A binder for this site on a BACON domain-containing protein had to suit a chemically mixed surface. Greasy and aromatic side chains lay among charged ones, across strands and loops whose backbone groups needed hydrogen bonds from either water or a partner. The problem was to cover the oily parts without stranding the polar ones.

The target sequence was: MMKNMYRNDEALTIRLKMPGTGKTVTSAPIHIGQKGGIDSAVISLKHEELPALAAGKTMTLTVESSEDGDAWTELDSPKLVATGGESNGSGSGEVFMRVPLEAGPWLRLKIAAETSAGDSTAQEAVLAVKV

The starting design, a helical minibinder of 91 residues, was: SREEIQRRAEEVPEELVKLMEKIDFELFREGKAPGREELIRLMKRFARLMSRYLGVSEEKEKHMAKDFIMAAEQGGRPALLNILSFYADHL

Predicted complex (target, then binder):
């Protein structure tokens, strides 16, 4: 009974504010389920325009994966890096891919700001997962 | 006691359904923009209720509350239901 009450068939979208300079943040975890769901799951990482991203500095978006929701390992892909242009600022960015075979059933977005990267904390990144 | 545990299990769906209806009304109805403090209060209350019926520790209750708050803030109802579904299956 409790299981049926909480089922969710919609695509999952998580929004996370960009971190302050030199900081790293992680999103709420999402559970993508068993082998069948993992094999067909697609992830999307997006960030909006980052007008205050300092010239030459980076914001790095990656995905962490976990077998149990507690111990997390960073996946080699996907990875999305925003770099500030010569006049500061970065356009929006996006990457799509299937969930890597080595990923556990738990995923979360991780964003790391290089030191002196400027203040992008008014902007967000998005992790979307479709199973 | 086993009798008390059994009785709680039989009551869980109704209390959880009612609290979820309240959460839907206060946080997720179209056009609603609830304050963060109200969201936190409701998520902690939901975690407390879940922990009582699942029989988990106070430490696990706090962990669930944090997950519920983050999920509701960052992904809304679909993200919250995703986390609730997992806890219901694995506790």
């Amino acid at each position: 009974m409790m299981k049926n009450m909480y089922r969710n068939d919609e695509a999952l979208t998580i929004r996370l504010k960009m971190p302050g300079t030199g900081k790293t943040v992680t999103s709420a975890p999402i559970h993508i389920g068993q082998k069948g769901g993992i094999d067909s799951a697609v992830i999307s990482l997006k960030h909006e325009e980052l007008p205050a991203l300092a010239a030459g500095k980076t914001m790095t978006l990656t995905v962490e994966s976990s077998e149990d929701g507690d111990a997390w390992t960073e996946l080699d892909s996907p990875k999305l890096v925003a770099t500030g242009g010569e006049s500061n600022g970065s356009g929006s960015g996006e990457v799509f891919m299937r969930v890597p075979l080595e990923a556990g059933p738990w995923l979360r977005l991780k964003i790391a700001a290089e030191t002196s990267a400027g203040d992008s904390t008014a902007q967000e990144a998005v992790l979307a997962v479709k199973v | 006691s086993r009798e008390e545990i059994q009785r709680r299990a039989e009551e869980v769906p109704e209390e959880l359904v009612k609290l979820m209806e309240k959460i839907d009304f206060e946080l997720f109805r179209e056009g609603k923009a609830p304050g963060r403090e109200e969201l936190i209060r409701l998520m902690k209350r939901f975690a407390r209720l879940m922990s009582r019926y699942l029989g988990v520790s106070e430490e696990k209750e706090k962990h669930m509350a944090k997950d519920f708050i983050m999920a509701a803030e960052q992904g809304g109802r679909p993200a919250l239901l995703n986390i609730l579904s997992f806890y219901a299956d694995h506790l």

All structures and binding effects described here came from computer prediction, not from laboratory measurement. Each candidate was compared with the parent sequence, meaning the best design up to that point.

The first candidate changed Asn82 to Ser and Ser85 to Arg in the binder's fifth helix. Asn82 had touched the target's Leu12 and His31 and hydrogen-bonded to the His31 backbone, while Ser85 had rested on target Tyr6. Predicted affinity was far lower. No reliable bound arrangement emerged, and either substitution could have been responsible.

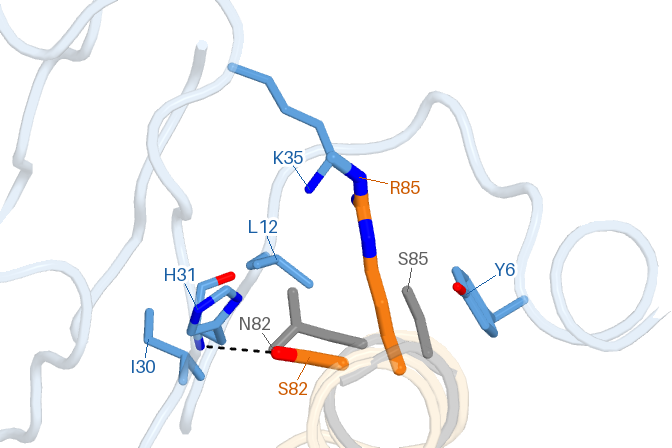
Asn82 to Ser and Ser85 to Arg near target Tyr6, Leu12 and His31, with old side chains gray, new ones orange and target residues blue. Here and below, any dashes link polar atoms that lie close in one sampled model; the text follows the consensus of the predictions, so the two can differ.

Next came Gln74 to Arg in helix 4 and Ala79 to Met in helix 5. Gln74 had lain against target Ile14 and Ser27, hydrogen-bonding to the Ala28 backbone and pairing backbone to backbone with Arg15. Ala79 had grazed target Leu12 and Ile14. The pair was predicted to weaken binding greatly. The binder's placement became uncertain, perhaps because larger side chains crowded the site.

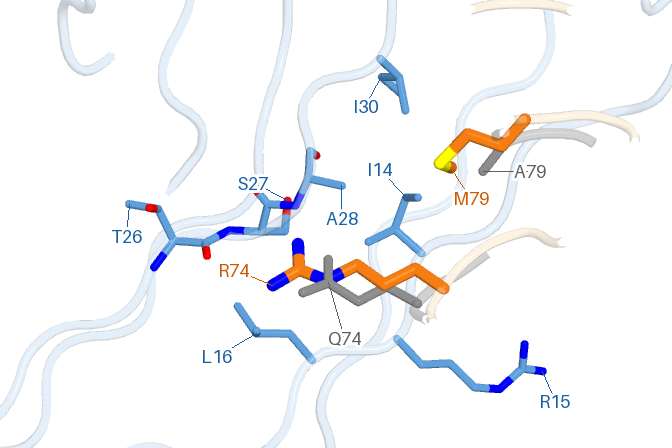
Gln74 to Arg and Ala79 to Met, overlaid on the parent's pose near target Ile14, Arg15 and Ala28.

In helix 5, Pro78 to Glu was combined with Ile83 to Gly. Pro78 had brushed target Asn8, Glu10 and Leu12, and Ile83 had sat against target Pro29 and Trp106. Predicted affinity fell sharply, with no dependable pose. Glycine may have cost nonpolar contact and helix stability, and glutamate may have repelled Glu10.

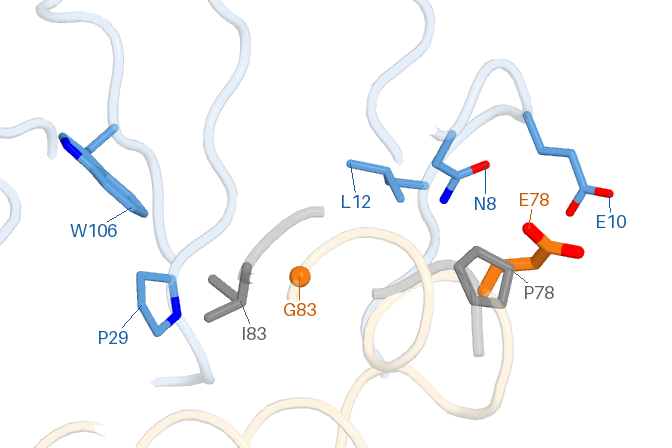
Ile83 to Gly and Pro78 to Glu, overlaid on the parent's pose near target Glu10, Pro29 and Trp106.

Asn82 to Ser was then tried alone, shortening the side chain that reached target Leu12 and His31. This was predicted to weaken binding, and the complex was poorly defined. Serine probably could not preserve the bond to the His31 backbone. The larger loss in the first candidate suggested that Arg85 had done additional harm.

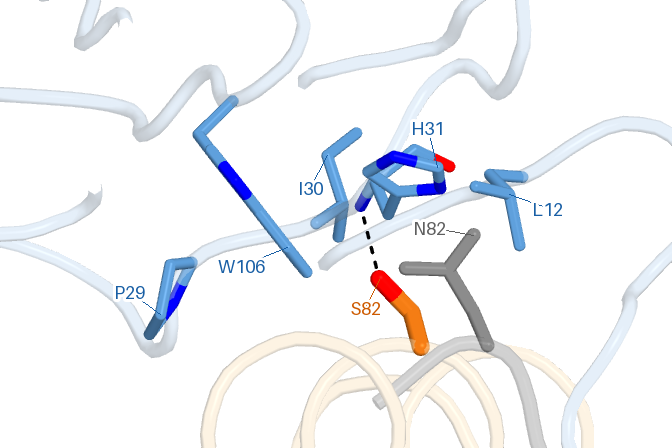
Asn82 to Ser beside target Leu12, Ile30 and His31.

Val17 to Ile enlarged a helix 1 residue that touched target Met5. Predicted affinity was about the same, so the parent sequence stayed. Ile17 met target Met1 instead, while binder Met20 reached Met5, apparently an even exchange of greasy contacts.

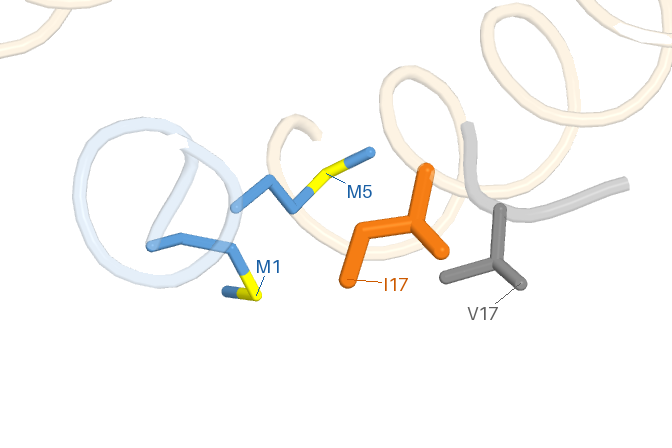
Val17 to Ile beside target Met1 and Met5.

Gly75 to Asp added a charged side chain where helix 4 skimmed target Thr13 and Ile14. Binding was predicted to be much weaker, and the binder found no convincing position. So close to a strand, there was probably little room for a carboxylate and its surrounding water.

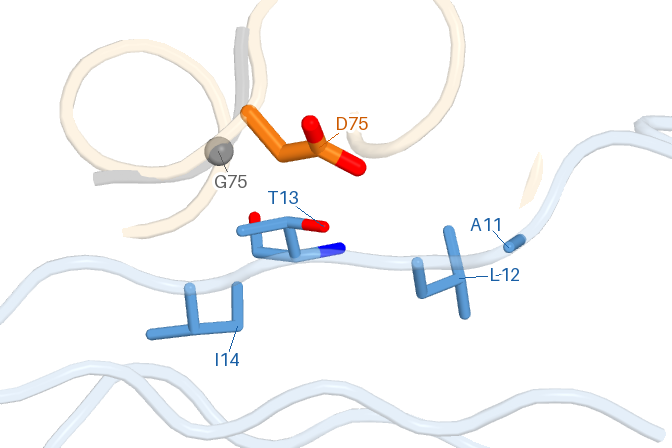
Gly75 to Asp, overlaid on the parent's pose near target Thr13 and Ile14.

Gln74 to Leu put a hydrocarbon side chain on the residue bonded to the backbones of target Arg15 and Ala28. Predicted affinity was far lower. No trustworthy complex formed, plausibly because leucine lacked the amide needed to engage Ala28.

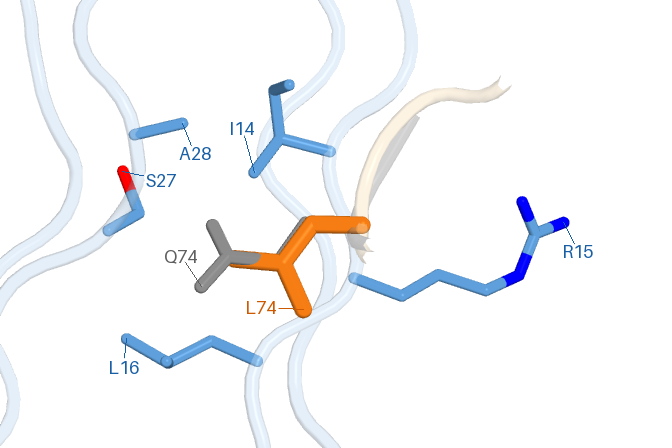
Gln74 to Leu, overlaid on the parent's pose near target Arg15, Ser27 and Ala28.

His63 to Arg altered a helix 4 residue that only just reached target Asp70. It was predicted to strengthen binding greatly, and this candidate became the parent sequence. Arg63 and binder Lys60 both formed salt bridges with Asp70, while binder Met50 left target Met2. A longer, reliably positive side chain likely suited this acidic loop.

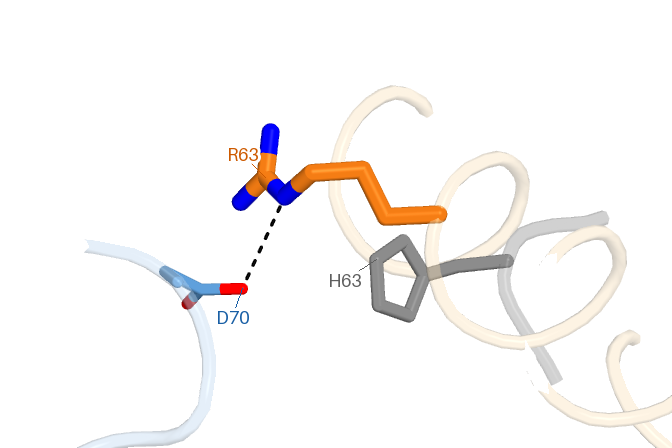
His63 to Arg beside target Asp70.

Phe86 to Tyr added a hydroxyl to a helix 5 ring lying against target His31 and Trp106. Predicted affinity dropped steeply. The binder could not be placed with confidence, so no contacts explained why so small a change cost so much.

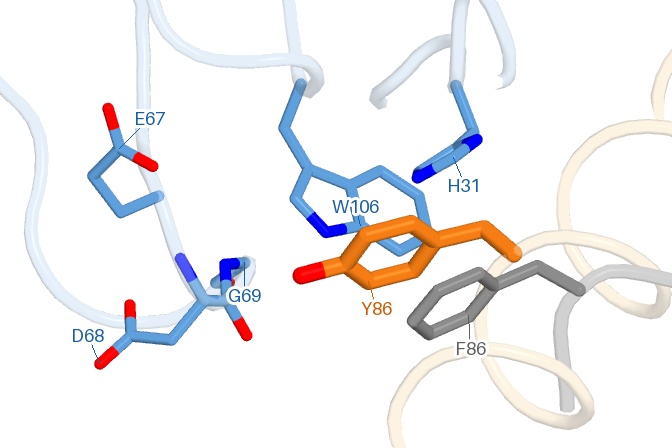
Phe86 to Tyr, overlaid on the parent's pose near target His31, Asp68 and Trp106.

Another candidate paired Gln74 to Asn with Pro78 to Met. Gln74 had still been bonded to target Arg15 and Ala28, and Pro78 had lightly touched target Leu12. Together they were predicted to weaken binding severely, leaving the pose unresolved. The shorter amide may have fallen short of Ala28, though methionine could have contributed.

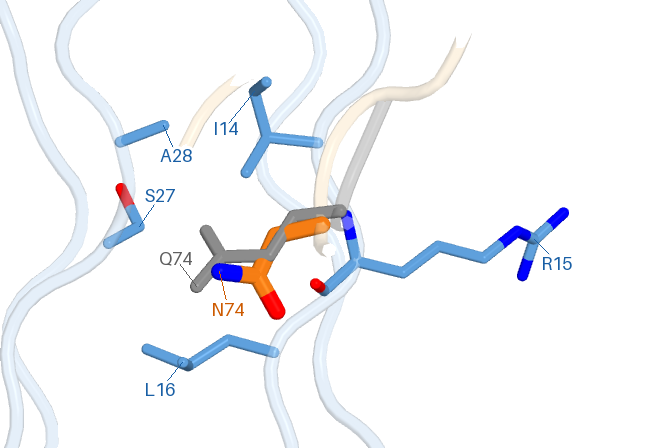
Gln74 to Asn, overlaid on the parent's pose near target Ile14, Arg15 and Ala28.

Phe86 to Pro and His90 to Lys both fell near the end of helix 5. Phe86 had covered target His31 and Trp106, whereas His90 had no lasting target contact. Predicted affinity was higher, and both substitutions were carried forward. Pro86 kept the same partners, and Lys90 stayed free. Binder Pro78 gained target Glu10 and Ala11, while binder Asn82 left target Leu12 and bonded to the Tyr6 backbone. The helix may have settled differently, but neither substitution could be credited alone.

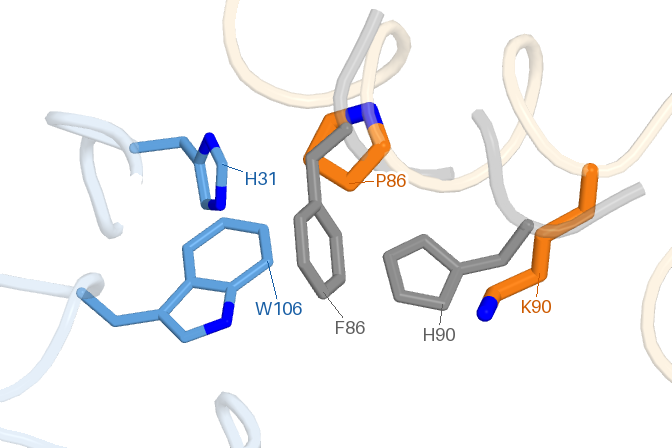
Phe86 to Pro and His90 to Lys, with target His31 and Trp106.

Asp24 to Leu, in a binder loop, came with Asp89 to Phe in helix 5. Asp24 had leaned on target Met2, and Asp89 had grazed target Met2 and Lys3. The combination was predicted to weaken binding. Neither new residue held a target contact, and binder Met20 lost Met2, so the added greasy surface apparently went unused.

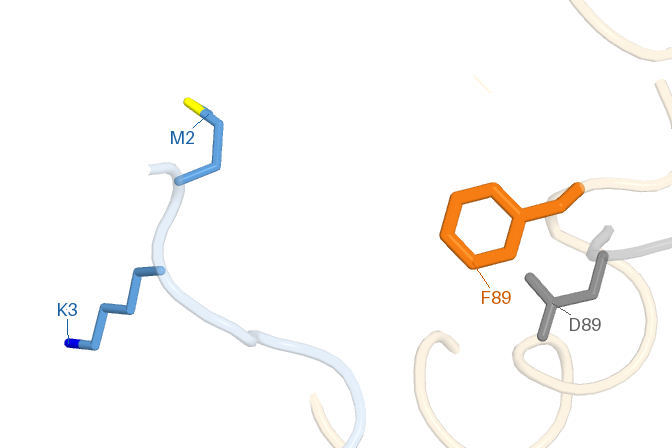
Asp89 to Phe, with target Met2 and Lys3.

Asp24 to Pro was tested with Lys60 to Arg, changing the loop contact with target Met2 and a helix 4 salt bridge to target Asp70. Predicted affinity was lower. Arg60 kept the bridge and bonded to the backbone of target Asp68, but Pro24 made no steady contact. Binder Met20 and Met70 also lost target Met2 and Ser27, respectively, and these losses may have outweighed the new bond.

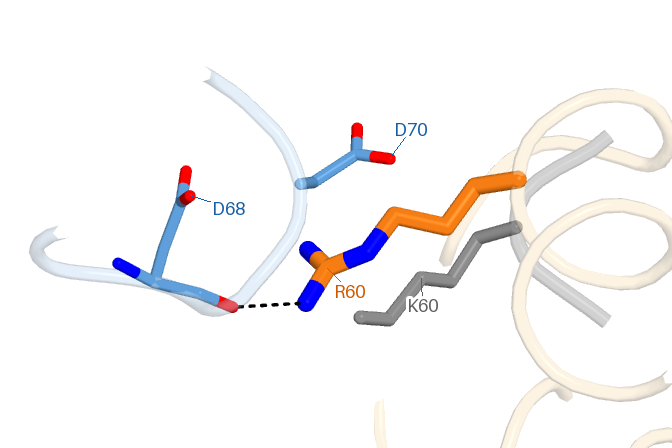
Lys60 to Arg beside target Asp68 and Asp70.

Asn82 to Leu replaced a residue that now touched target Tyr6, Ala11 and His31 and bonded to the Tyr6 and His31 backbones. Much weaker binding was predicted, with no credible pose. Leucine was similar in size, so its inability to make those hydrogen bonds was the likely cause.

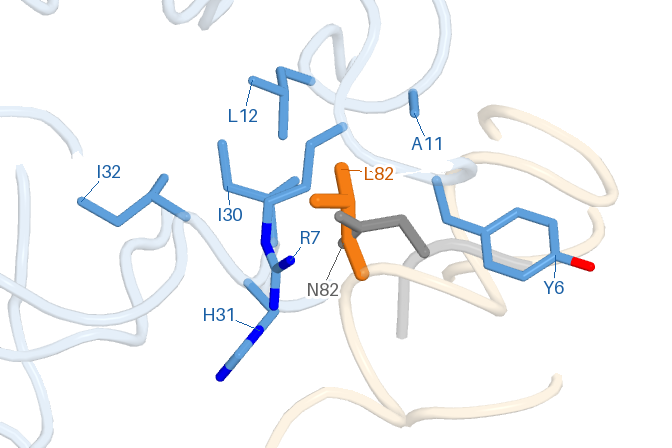
Asn82 to Leu, overlaid on the parent's pose near target Tyr6, Ala11 and His31.

Pro13 to Phe in helix 1 accompanied Pro86 to Tyr. Pro13 had no stable target contact in this parent sequence, while Pro86 had touched target His31 and Trp106. The pair was predicted to strengthen binding, and both were kept. The pose shifted, with Phe13 against target Tyr6 and Tyr86 against His31 and Trp106. Binder Glu26 formed a salt bridge with target Arg15, although binder Arg29 brought a like charge close to it. Binder Met20 lost target Met2, and binder Pro78 lost target Glu10 and Ala11. Tyr86 had fared badly without Phe13 and Lys90, so its effect seemed to depend on the surrounding sequence.

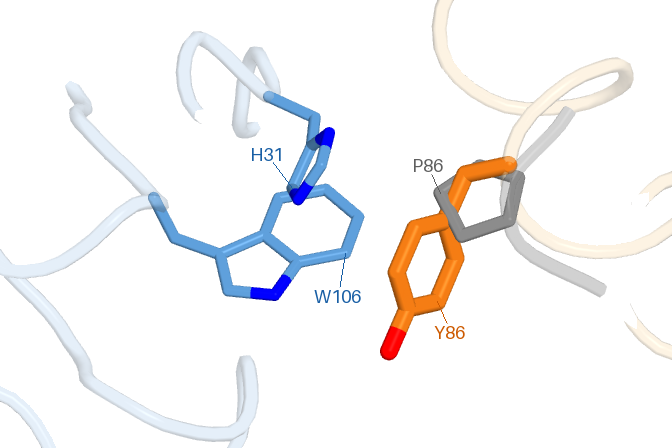
Pro86 to Tyr beside target His31 and Trp106.

Val17 to Ile returned in this new setting, where the valine had no persistent target contact. Predicted affinity was essentially unchanged, and valine stayed. Ile17 reached target Tyr6, but that contact seemed to add little.

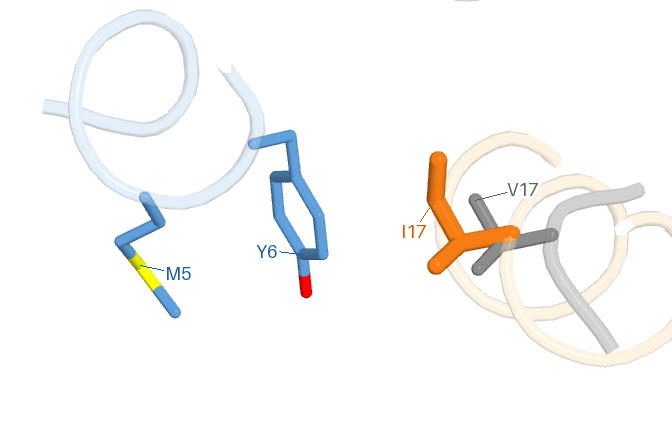
Val17 to Ile beside target Met5 and Tyr6.

Leu81 to Trp enlarged a helix 5 residue that no longer steadily touched the target. It was predicted to leave binding much as it was and was not adopted. Tryptophan found no partner either, which probably explained the tolerance.

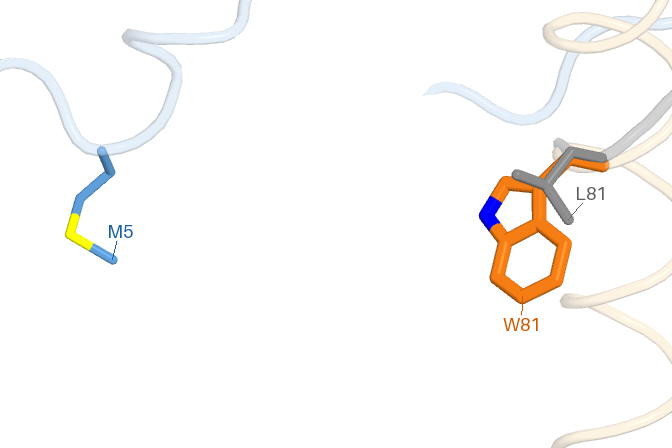
Leu81 to Trp, with target Met5.

Gln74 to Gly and Asn82 to Ile removed both amides. Gln74 had engaged target Ile14, Arg15, Ser27 and Ala28, and Asn82 had engaged target Leu12 and His31. Predicted affinity was far lower. Gly74 retained the backbone pairing with Arg15 and Ile82 touched Leu12, but the bonds to Ala28 and His31 vanished, and binder Lys60 no longer lay against target Asp70. Backbone pairing and greasy contact apparently could not stand in for the amides.

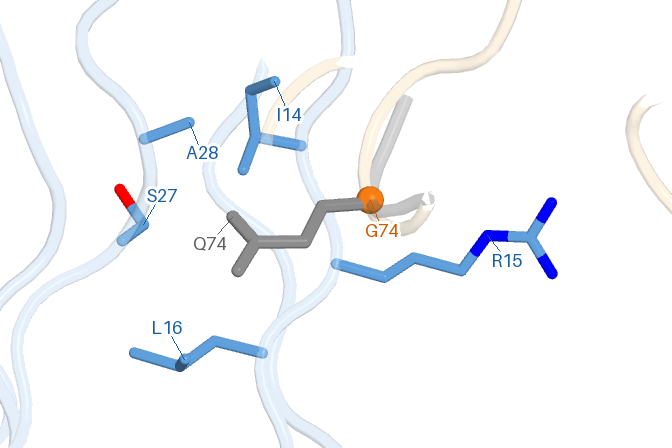
Gln74 to Gly beside target Ile14, Arg15 and Ala28.

Ala79 to Leu extended a helix 5 side chain that had only brushed target Leu12 and Ile14. Predicted affinity hardly moved, and the parent sequence stood. Leu79 nestled against target Ile14 and Ile30 while binder Gln74 lost Ile14, so gain and loss may have cancelled.

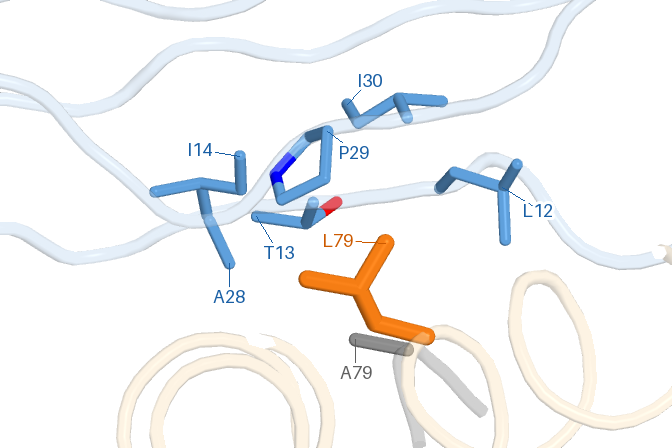
Ala79 to Leu beside target Leu12, Ile14 and Ile30.

The best design overall differed from the start by Pro13 to Phe, His63 to Arg, Phe86 to Tyr and His90 to Lys. Its predicted affinity was far higher, and its interface was confidently modelled.

Its sequence was: SREEIQRRAEEVFEELVKLMEKIDFELFREGKAPGREELIRLMKRFARLMSRYLGVSEEKEKRMAKDFIMAAEQGGRPALLNILSYYADKL

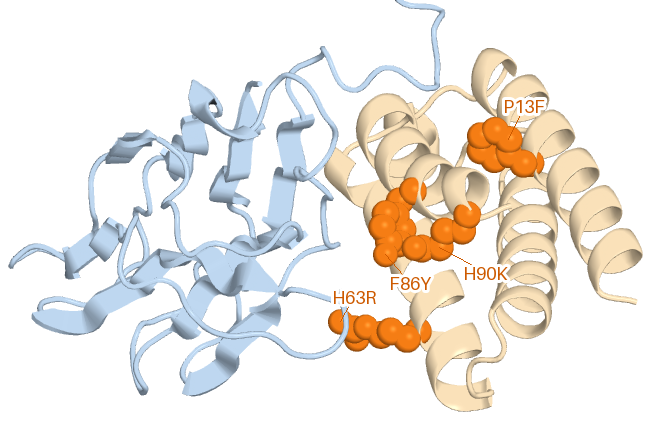
The whole final complex, with the target pale blue, the binder pale orange and side chains that differ from the start as orange spheres.

The predictions favored a binder anchored by helices 4 and 5, with Gln74 and Asn82 offering amides to the target backbone at Ala28 and His31. Every candidate that replaced either had lower predicted affinity. They also favored positive charge facing target Asp70. Arg63 gave the clearest single gain, although Lys60 held that salt bridge in the final complex.

Around those anchors, binder Asp67 and Met70 covered target Pro29 and Ala28, and nonpolar Ile83 met target Trp106. Binder position 86 set a ring against target His31 and Trp106, with the preferred ring depending on context. The best design also placed aromatic Phe13 on target Tyr6 and paired Glu26 and Arg29 with target Arg15 and Glu124, though none of these was tested alone. The predictions argued against shortening the anchoring amides or making them greasy, against aspartate in place of Gly75 and, less certainly, against replacing Ile83 or Asp24. Extra hydrophobic bulk at binder positions 17, 79 and 81 brought no predicted benefit.